Side-chain replacements in an antibody Fv designed against a YmaF family protein

The starting design was a 235-residue antibody Fv, modelled against the loops and a short stretch of strand of a YmaF family protein from Bacillota. The target sequence may represent one domain of that protein.

Starting design: VH: QVQLVESGPEMRKPGESLKISCKTSGYIYIGINIAWVRQLPGKGLQWMGIINLVFNKIRYHPSVQGHVTMSTDSSLTTAYLQWSSLKASDTGIYYCARFEFPIFGDEIKESWGQGTLVTVSS VL: DIQLTQSPDSLAVSLGERATINCKSSQSLLDSSDGKKRLAWYQHKSGQPPKLLFFWGSSRASGVSDRFSGSGSGTDFTLTIDNLQAEDVALYYCQHQLNGRHNFGQGTKLEIK

Target: MPKKKAVISTKKTSSKKPQRHVHEFEGSTQLAEEGEERHNHRFAGVTGQAIPVGNSHVHEIDLTRTDFFDHFHNLKKIRTGPAISVGNGKHVHFVTGQTTLNDGHVHKFKFATLIQSPLVN

Numbering is sequential along each chain and does not follow an antibody scheme. Heavy-chain Asn33, Ile50, Asn52, Lys57 and Arg59 gathered around target Phe69, with Lys57 and Arg59 also forming salt bridges to nearby acidic residues. CDR-H3 met target Ala44, Gly45, Arg65, Asp67 and Phe68, while CDR-L1 reached target Phe72, Asn74, Lys76 and Thr100.

All structures and binding changes were predicted computationally, and none was measured. Each trial was made from, and compared with, the best design so far, called the template.

Trial 1. Heavy-chain I58S + light-chain N99F had a negative predicted effect. Ile58, in CDR-H2, had only grazed target Phe69, and Asn99, in CDR-L3, had lain at the edge of target Asn102 and Asp103. The variant could not be placed reliably on the target, and these marginal contacts did not explain the loss.

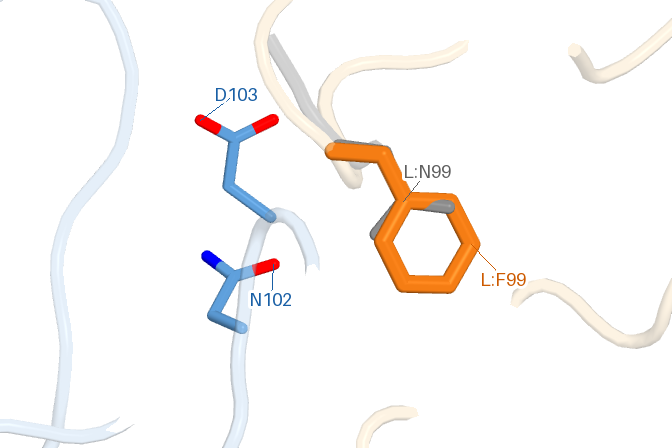
Light-chain N99F is shown beside target Asn102 and Asp103, with the old side chain gray, the new one orange and the target residues blue. These views use one predicted model apiece and draw its polar contacts as dashes; the description keeps to bonds found in a majority of the models.

Trial 2. For heavy-chain K57Q + light-chain D34T, the predicted effect was negative. Lys57, in CDR-H2, had formed a salt bridge with target Glu37 and rested against His39 and Phe69, whereas Asp34, in CDR-L1, had scarcely reached target Phe72 and Asn74. Glutamine may have given up the charge pairing without adding compensating packing, although the new contacts were uncertain.

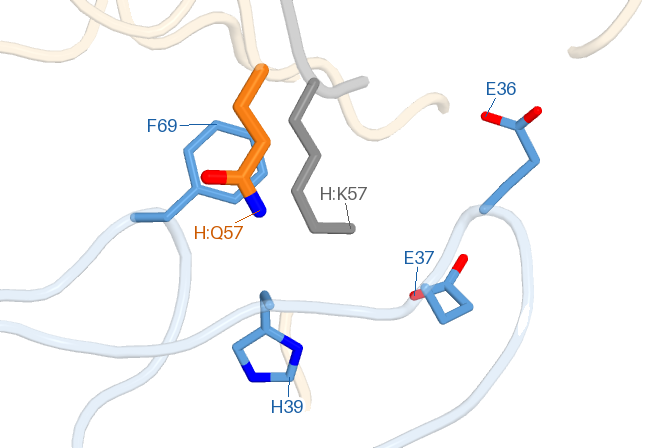
Heavy-chain K57Q is shown with target Glu36, Glu37, His39 and Phe69.

Trial 3. The predicted effect of heavy-chain G105N + light-chain G100D was negative. Gly105, in CDR-H3, had brushed target Arg65, and Gly100, in CDR-L3, had brushed target Asp70 and His71. No dependable pose emerged. Glycine permits backbone turns that other residues resist, so either loop may have been strained, and the new aspartate may also have repelled target Asp70.

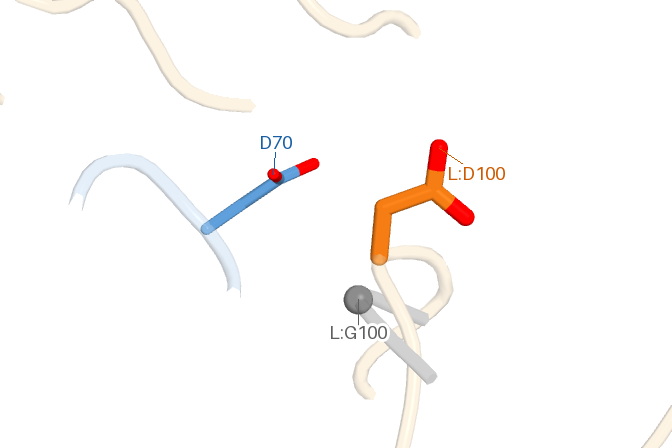
Light-chain G100D is overlaid on the template's pose beside target Asp70.

Trial 4. Heavy-chain R59F + F104Y gave a negative predicted effect. Arg59, in CDR-H2, had formed salt bridges with target Glu37, Asp70 and Asp103, and Phe104, in CDR-H3, had covered target Ala44 and Gly45. A phenyl ring cannot balance an acidic cluster, making the loss of arginine a plausible cause, but the variant's placement was uncertain and the tyrosine could have contributed.

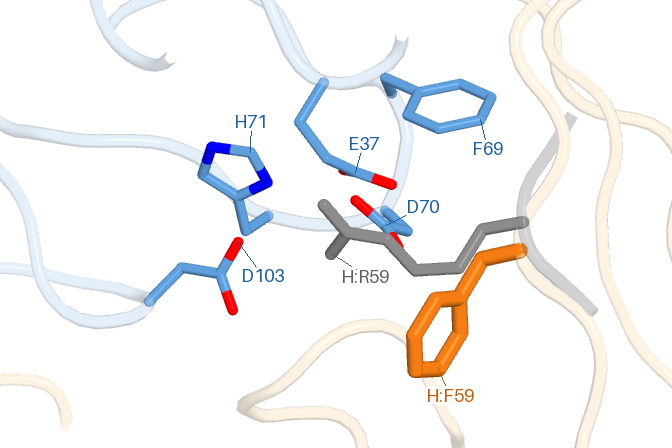
Heavy-chain R59F is overlaid on the template's pose among target Glu37, Phe69, Asp70, His71 and Asp103.

Trial 5. With heavy-chain I51V + I58V, the predicted effect was neutral. Both CDR-H2 positions made only glancing contact with target Phe69 before and after, so shortening each by a carbon while keeping its branched, nonpolar character presumably mattered little. Light-chain Asp34 gained contact with target Asn74 without evident benefit. The starting design remained the template.

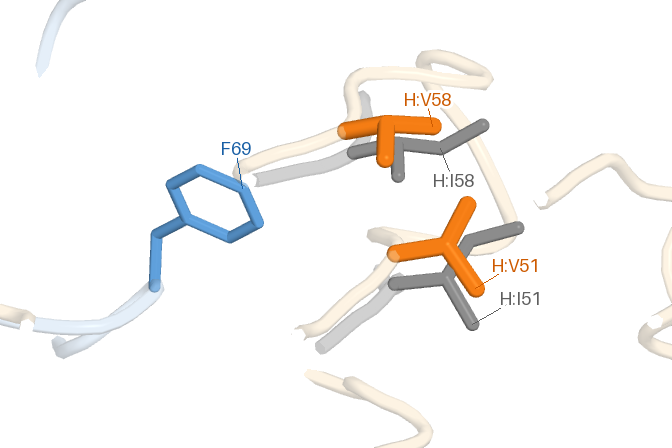
Heavy-chain I51V + I58V is shown with target Phe69.

Trial 6. Heavy-chain P102K + F104Y was negative in its predicted effect. In CDR-H3, the backbone of Pro102 had hydrogen-bonded to target Arg65, and Phe104 had lain over target Ala44 and Gly45. Lysine may have loosened the loop or brought like charges together, while tyrosine added a hydroxyl that may have lacked a partner. The modelled complex was too uncertain to distinguish these possibilities.

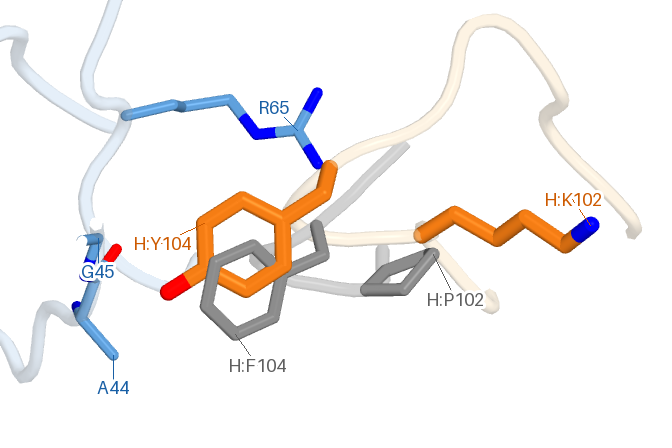
Heavy-chain P102K + F104Y is overlaid on the template's pose with target Ala44, Gly45 and Arg65.

Trial 7. Combining heavy-chain N52D + light-chain N99W produced a negative predicted effect. Asn52, in CDR-H2, had pressed against target Phe69, and Asn99 had only skirted target Asn102 and Asp103. Burying a carboxylate beside a phenyl ring is generally costly, and tryptophan may have been too bulky for its site. Neither idea could be checked against a reliable structure.

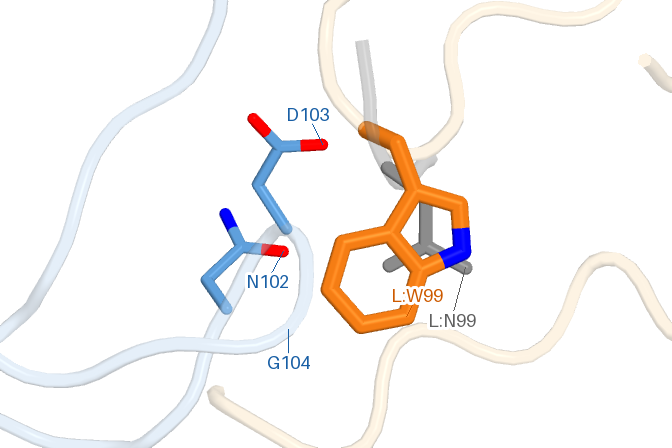
Light-chain N99W is shown with target Asn102, Asp103 and Gly104.

Trial 8. For heavy-chain F55D + light-chain G100A, the predicted effect was negative. Phe55, in CDR-H2, had made faint contact with target Arg42, as had Gly100 with target Asp70 and His71. The variant's pose was unresolved, and the old contacts offered little explanation. Lost aromatic surface or reduced backbone freedom could each have mattered.

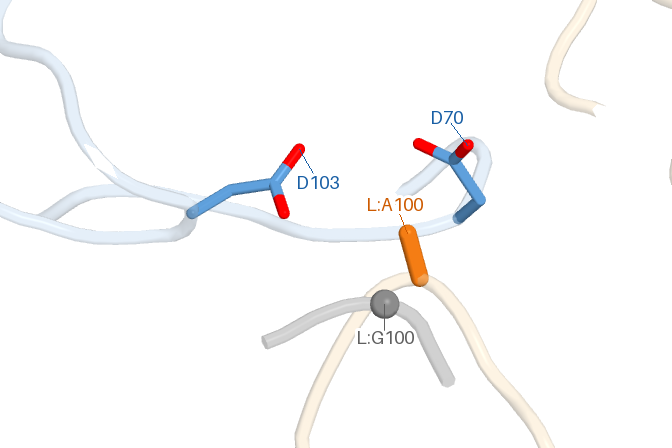
Light-chain G100A is shown with target Asp70 and Asp103.

Trial 9. Heavy-chain I103Q + light-chain R38Y had no appreciable predicted effect and was not carried forward. Ile103, in CDR-H3, had contacted target Ala44 and Asp67, and Arg38, in CDR-L1, had leaned on target Phe72. The new contacts could not be assigned. Both positions may have been tolerant, or a gain at one may have offset a loss at the other.

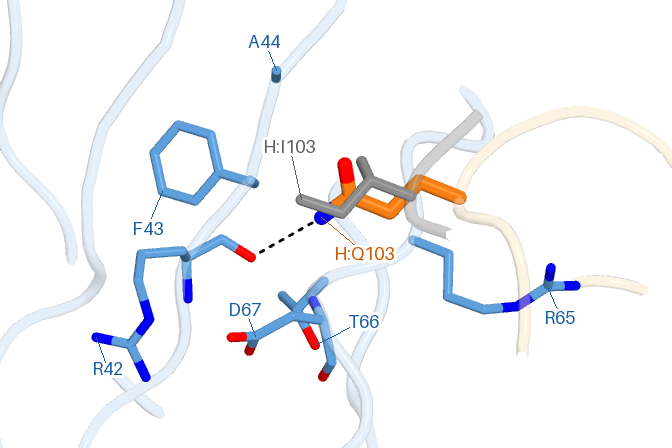
Heavy-chain I103Q is shown with target Arg42 to Ala44 and Arg65 to Asp67.

Trial 10. The predicted effect of heavy-chain K57L + light-chain S59T was negative. Ser59, in CDR-L2, had no consistent contact with the target, which made the replacement of Lys57 the likelier cause. Leucine could not keep the salt bridge to target Glu37 and may have fitted His39 and Phe69 too poorly to compensate, though its position was not established.

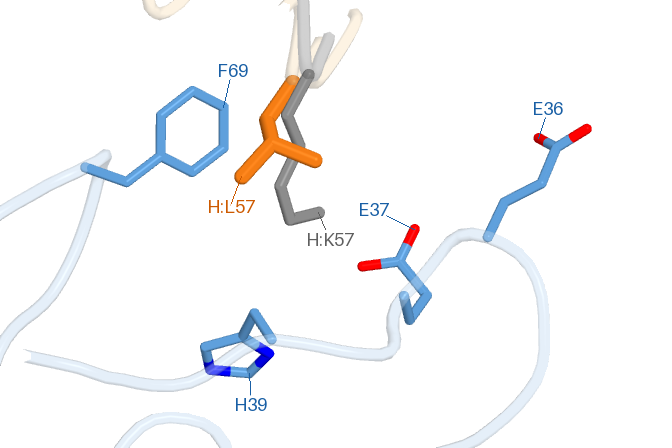
Heavy-chain K57L is overlaid on the template's pose with target Glu36, Glu37, His39 and Phe69.

Trial 11. Heavy-chain F101L + light-chain H102L had a negative predicted effect. Phe101, in CDR-H3, had sat against target Phe68, and His102, in CDR-L3, had just reached target Asp70. The pair removed both an aromatic contact and a polar neighbour of an acidic residue. Without a trustworthy pose, the loss could not be traced to either.

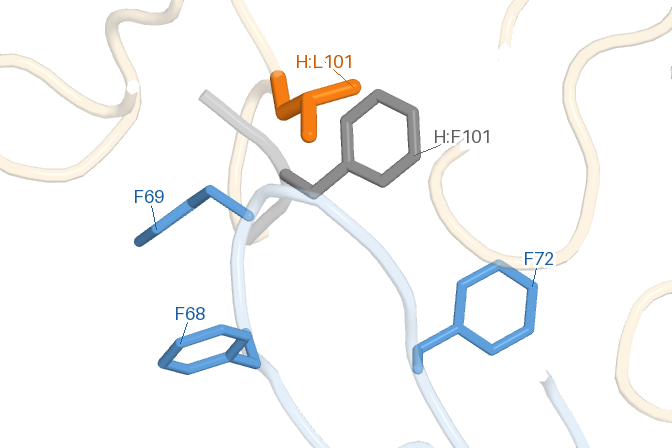
Heavy-chain F101L is shown with target Phe68, Phe69 and Phe72.

Trial 12. Heavy-chain F101L + I103L had a positive predicted effect, and the variant became the template. Where Phe101 had contacted target Phe68, Leu101 also reached Arg65 and Phe72. Leu103 gave up target Ala44, kept Asp67, added Phe43 and Thr66, and formed a backbone hydrogen bond to Arg65. The leucines thus appeared to seat CDR-H3 more closely along the target loop. Since F101L was also present in trial 11, the accompanying replacement evidently mattered, but neither leucine was tested alone.

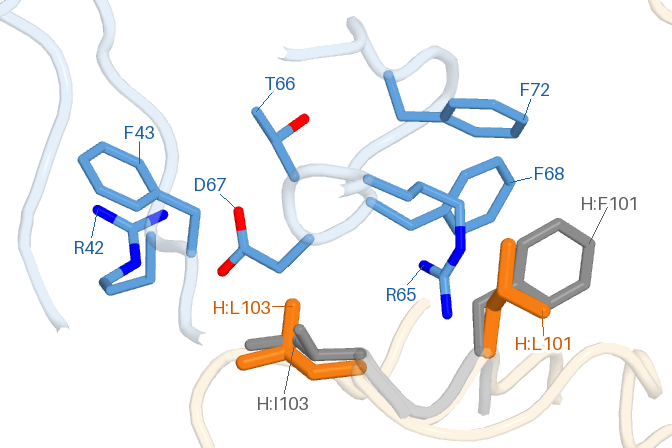
Heavy-chain F101L + I103L is shown with target Phe43, Arg65 to Phe68, and Phe72.

Trial 13. For heavy-chain K57F + light-chain D34E, the predicted effect was strongly negative. In the new template, Lys57 had hydrogen-bonded to the backbone of target Glu36, paired with Glu37 and touched His39 and Phe69. Asp34 had lain at the fringe of target Phe72 and Asn74. Lost polar bonds or a poorly accommodated glutamate could have been responsible, and the variant gave no reliable structure to decide between them.

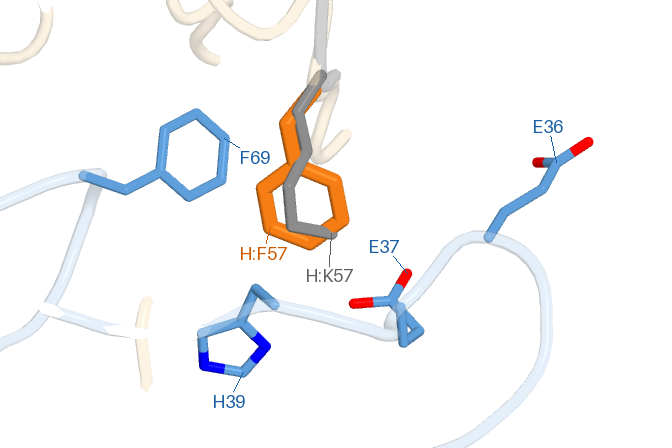
Heavy-chain K57F is overlaid on the template's pose with target Glu36, Glu37, His39 and Phe69.

Trial 14. For heavy-chain K57F + light-chain R38F, the predicted effect was strongly positive, and both replacements entered the template. Phe57 lost the lysine's salt bridge and hydrogen bond but lay against target Glu37, His39, Phe69 and Asp70, while Phe38 kept the contact with target Phe72. Nearby, heavy-chain Phe55 gained contact with target His39 and Phe69, and heavy-chain Ile58 formed a backbone-to-backbone hydrogen bond with target Glu36. Heavy-chain Ile50 and Arg59 lost their contact with Phe69. Aromatic packing on both sides of the site plausibly outweighed the lost charge pairing. The contrast with trial 13 showed that the light-chain replacement mattered greatly, without separating harm by D34E from benefit by R38F.

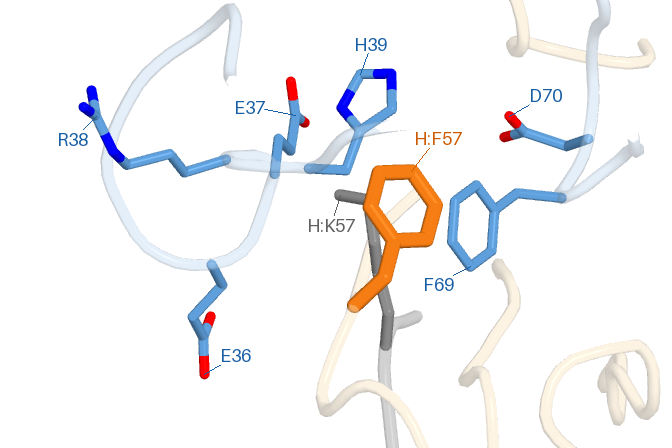
Heavy-chain K57F is shown with target Glu36 to His39, Phe69 and Asp70.

Trial 15. Light-chain S32E + G100N gave a strongly negative predicted effect. Ser32, in CDR-L1, had only brushed target Lys76, and Gly100 had lain just within reach of target Asp70 and Asp103. The variant could not be positioned with confidence, and such slight contacts did not account for so large a loss. Altered loop geometry was one possibility.

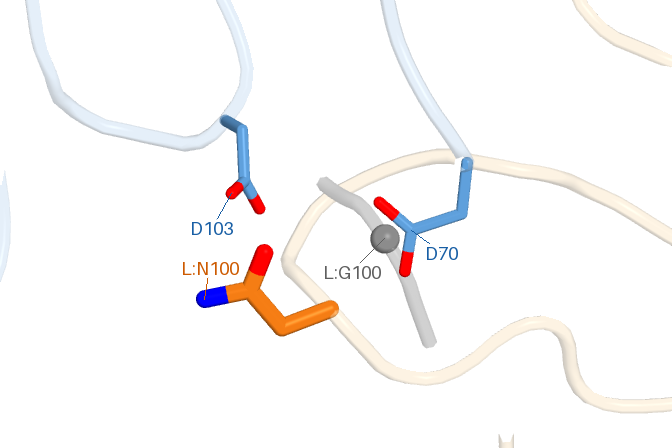
Light-chain G100N is overlaid on the template's pose with target Asp70 and Asp103.

Trial 16. The predicted effect of light-chain D31V + S33A was large and negative. In CDR-L1, Ser33 had hydrogen-bonded to target Asn74 and contacted Thr100, whereas Asp31 had hardly met target Phe72 and Asn74. Removing the serine hydroxyl may have broken that bond, and valine may have reshaped the loop, but the resulting contacts remained uncertain.

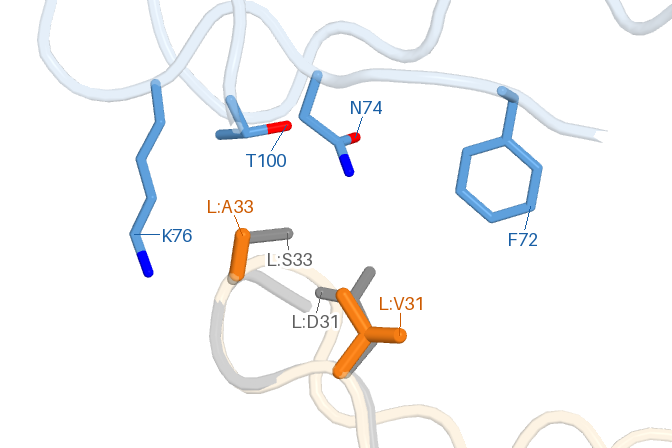
Light-chain D31V + S33A is overlaid on the template's pose with target Phe72, Asn74, Lys76 and Thr100.

Trial 17. Light-chain D34E + G100P had a strongly negative predicted effect. Asp34 had hydrogen-bonded to target Asn74 in this template, and Gly100 had bordered target Asp70 and Asp103. No credible pose was obtained. The longer glutamate may have misplaced its carboxylate, and proline may have excluded the backbone conformation that glycine allowed.

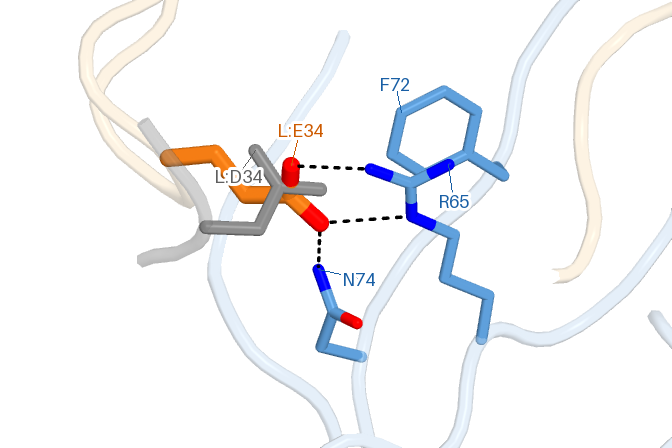
Light-chain D34E is shown with target Arg65, Phe72 and Asn74.

The best design overall was that of trial 14, carrying heavy-chain K57F + F101L + I103L and light-chain R38F. Its predicted binding was far better than that of the starting design, and its interface was modelled with moderate confidence.

Final design: VH: QVQLVESGPEMRKPGESLKISCKTSGYIYIGINIAWVRQLPGKGLQWMGIINLVFNFIRYHPSVQGHVTMSTDSSLTTAYLQWSSLKASDTGIYYCARFELPLFGDEIKESWGQGTLVTVSS VL: DIQLTQSPDSLAVSLGERATINCKSSQSLLDSSDGKKFLAWYQHKSGQPPKLLFFWGSSRASGVSDRFSGSGSGTDFTLTIDNLQAEDVALYYCQHQLNGRHNFGQGTKLEIK

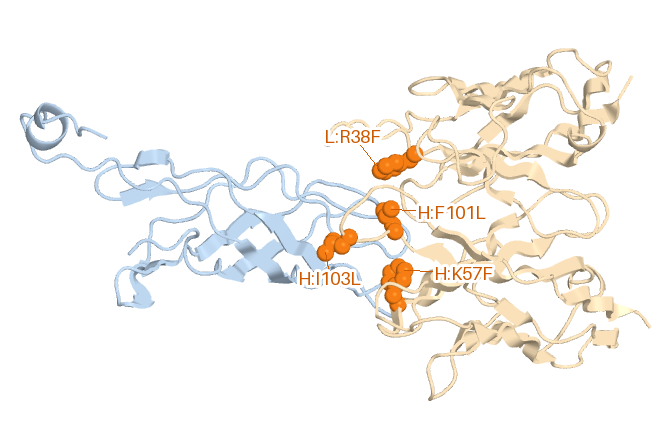
The final complex is shown with the target pale blue, the binder pale orange and the side chains that differ from the start as orange spheres.

Taken together, the predictions favored a binder that covered target Phe68, Phe69 and Phe72 with well-fitted nonpolar side chains. This meant phenylalanines at heavy-chain 55 and 57 against target His39 and Phe69, phenylalanine at light-chain 38 joining light-chain Trp56 against target Phe72, and leucines at heavy-chain 101 and 103 along target Arg65 to Phe68. Polar contacts framed this core. Heavy-chain Arg59 paired with target Glu37, Asp70 and Asp103, heavy-chain Asn33 bonded to the target backbone at Phe68 and Phe69, the CDR-H3 backbone held target Arg65, and the short light-chain Ser33 and Asp34 bonded to target Asn74.

The predictions disfavored every variant that replaced light-chain Gly100 or Asp34, put a large aromatic at light-chain 99, or introduced tyrosine at heavy-chain 104. The same held for variants with glutamine or leucine at heavy-chain 57, aspartate at heavy-chain 52 or 55, or phenylalanine at heavy-chain 59. Because all replacements were made in pairs, these preferences for individual positions remain inferences.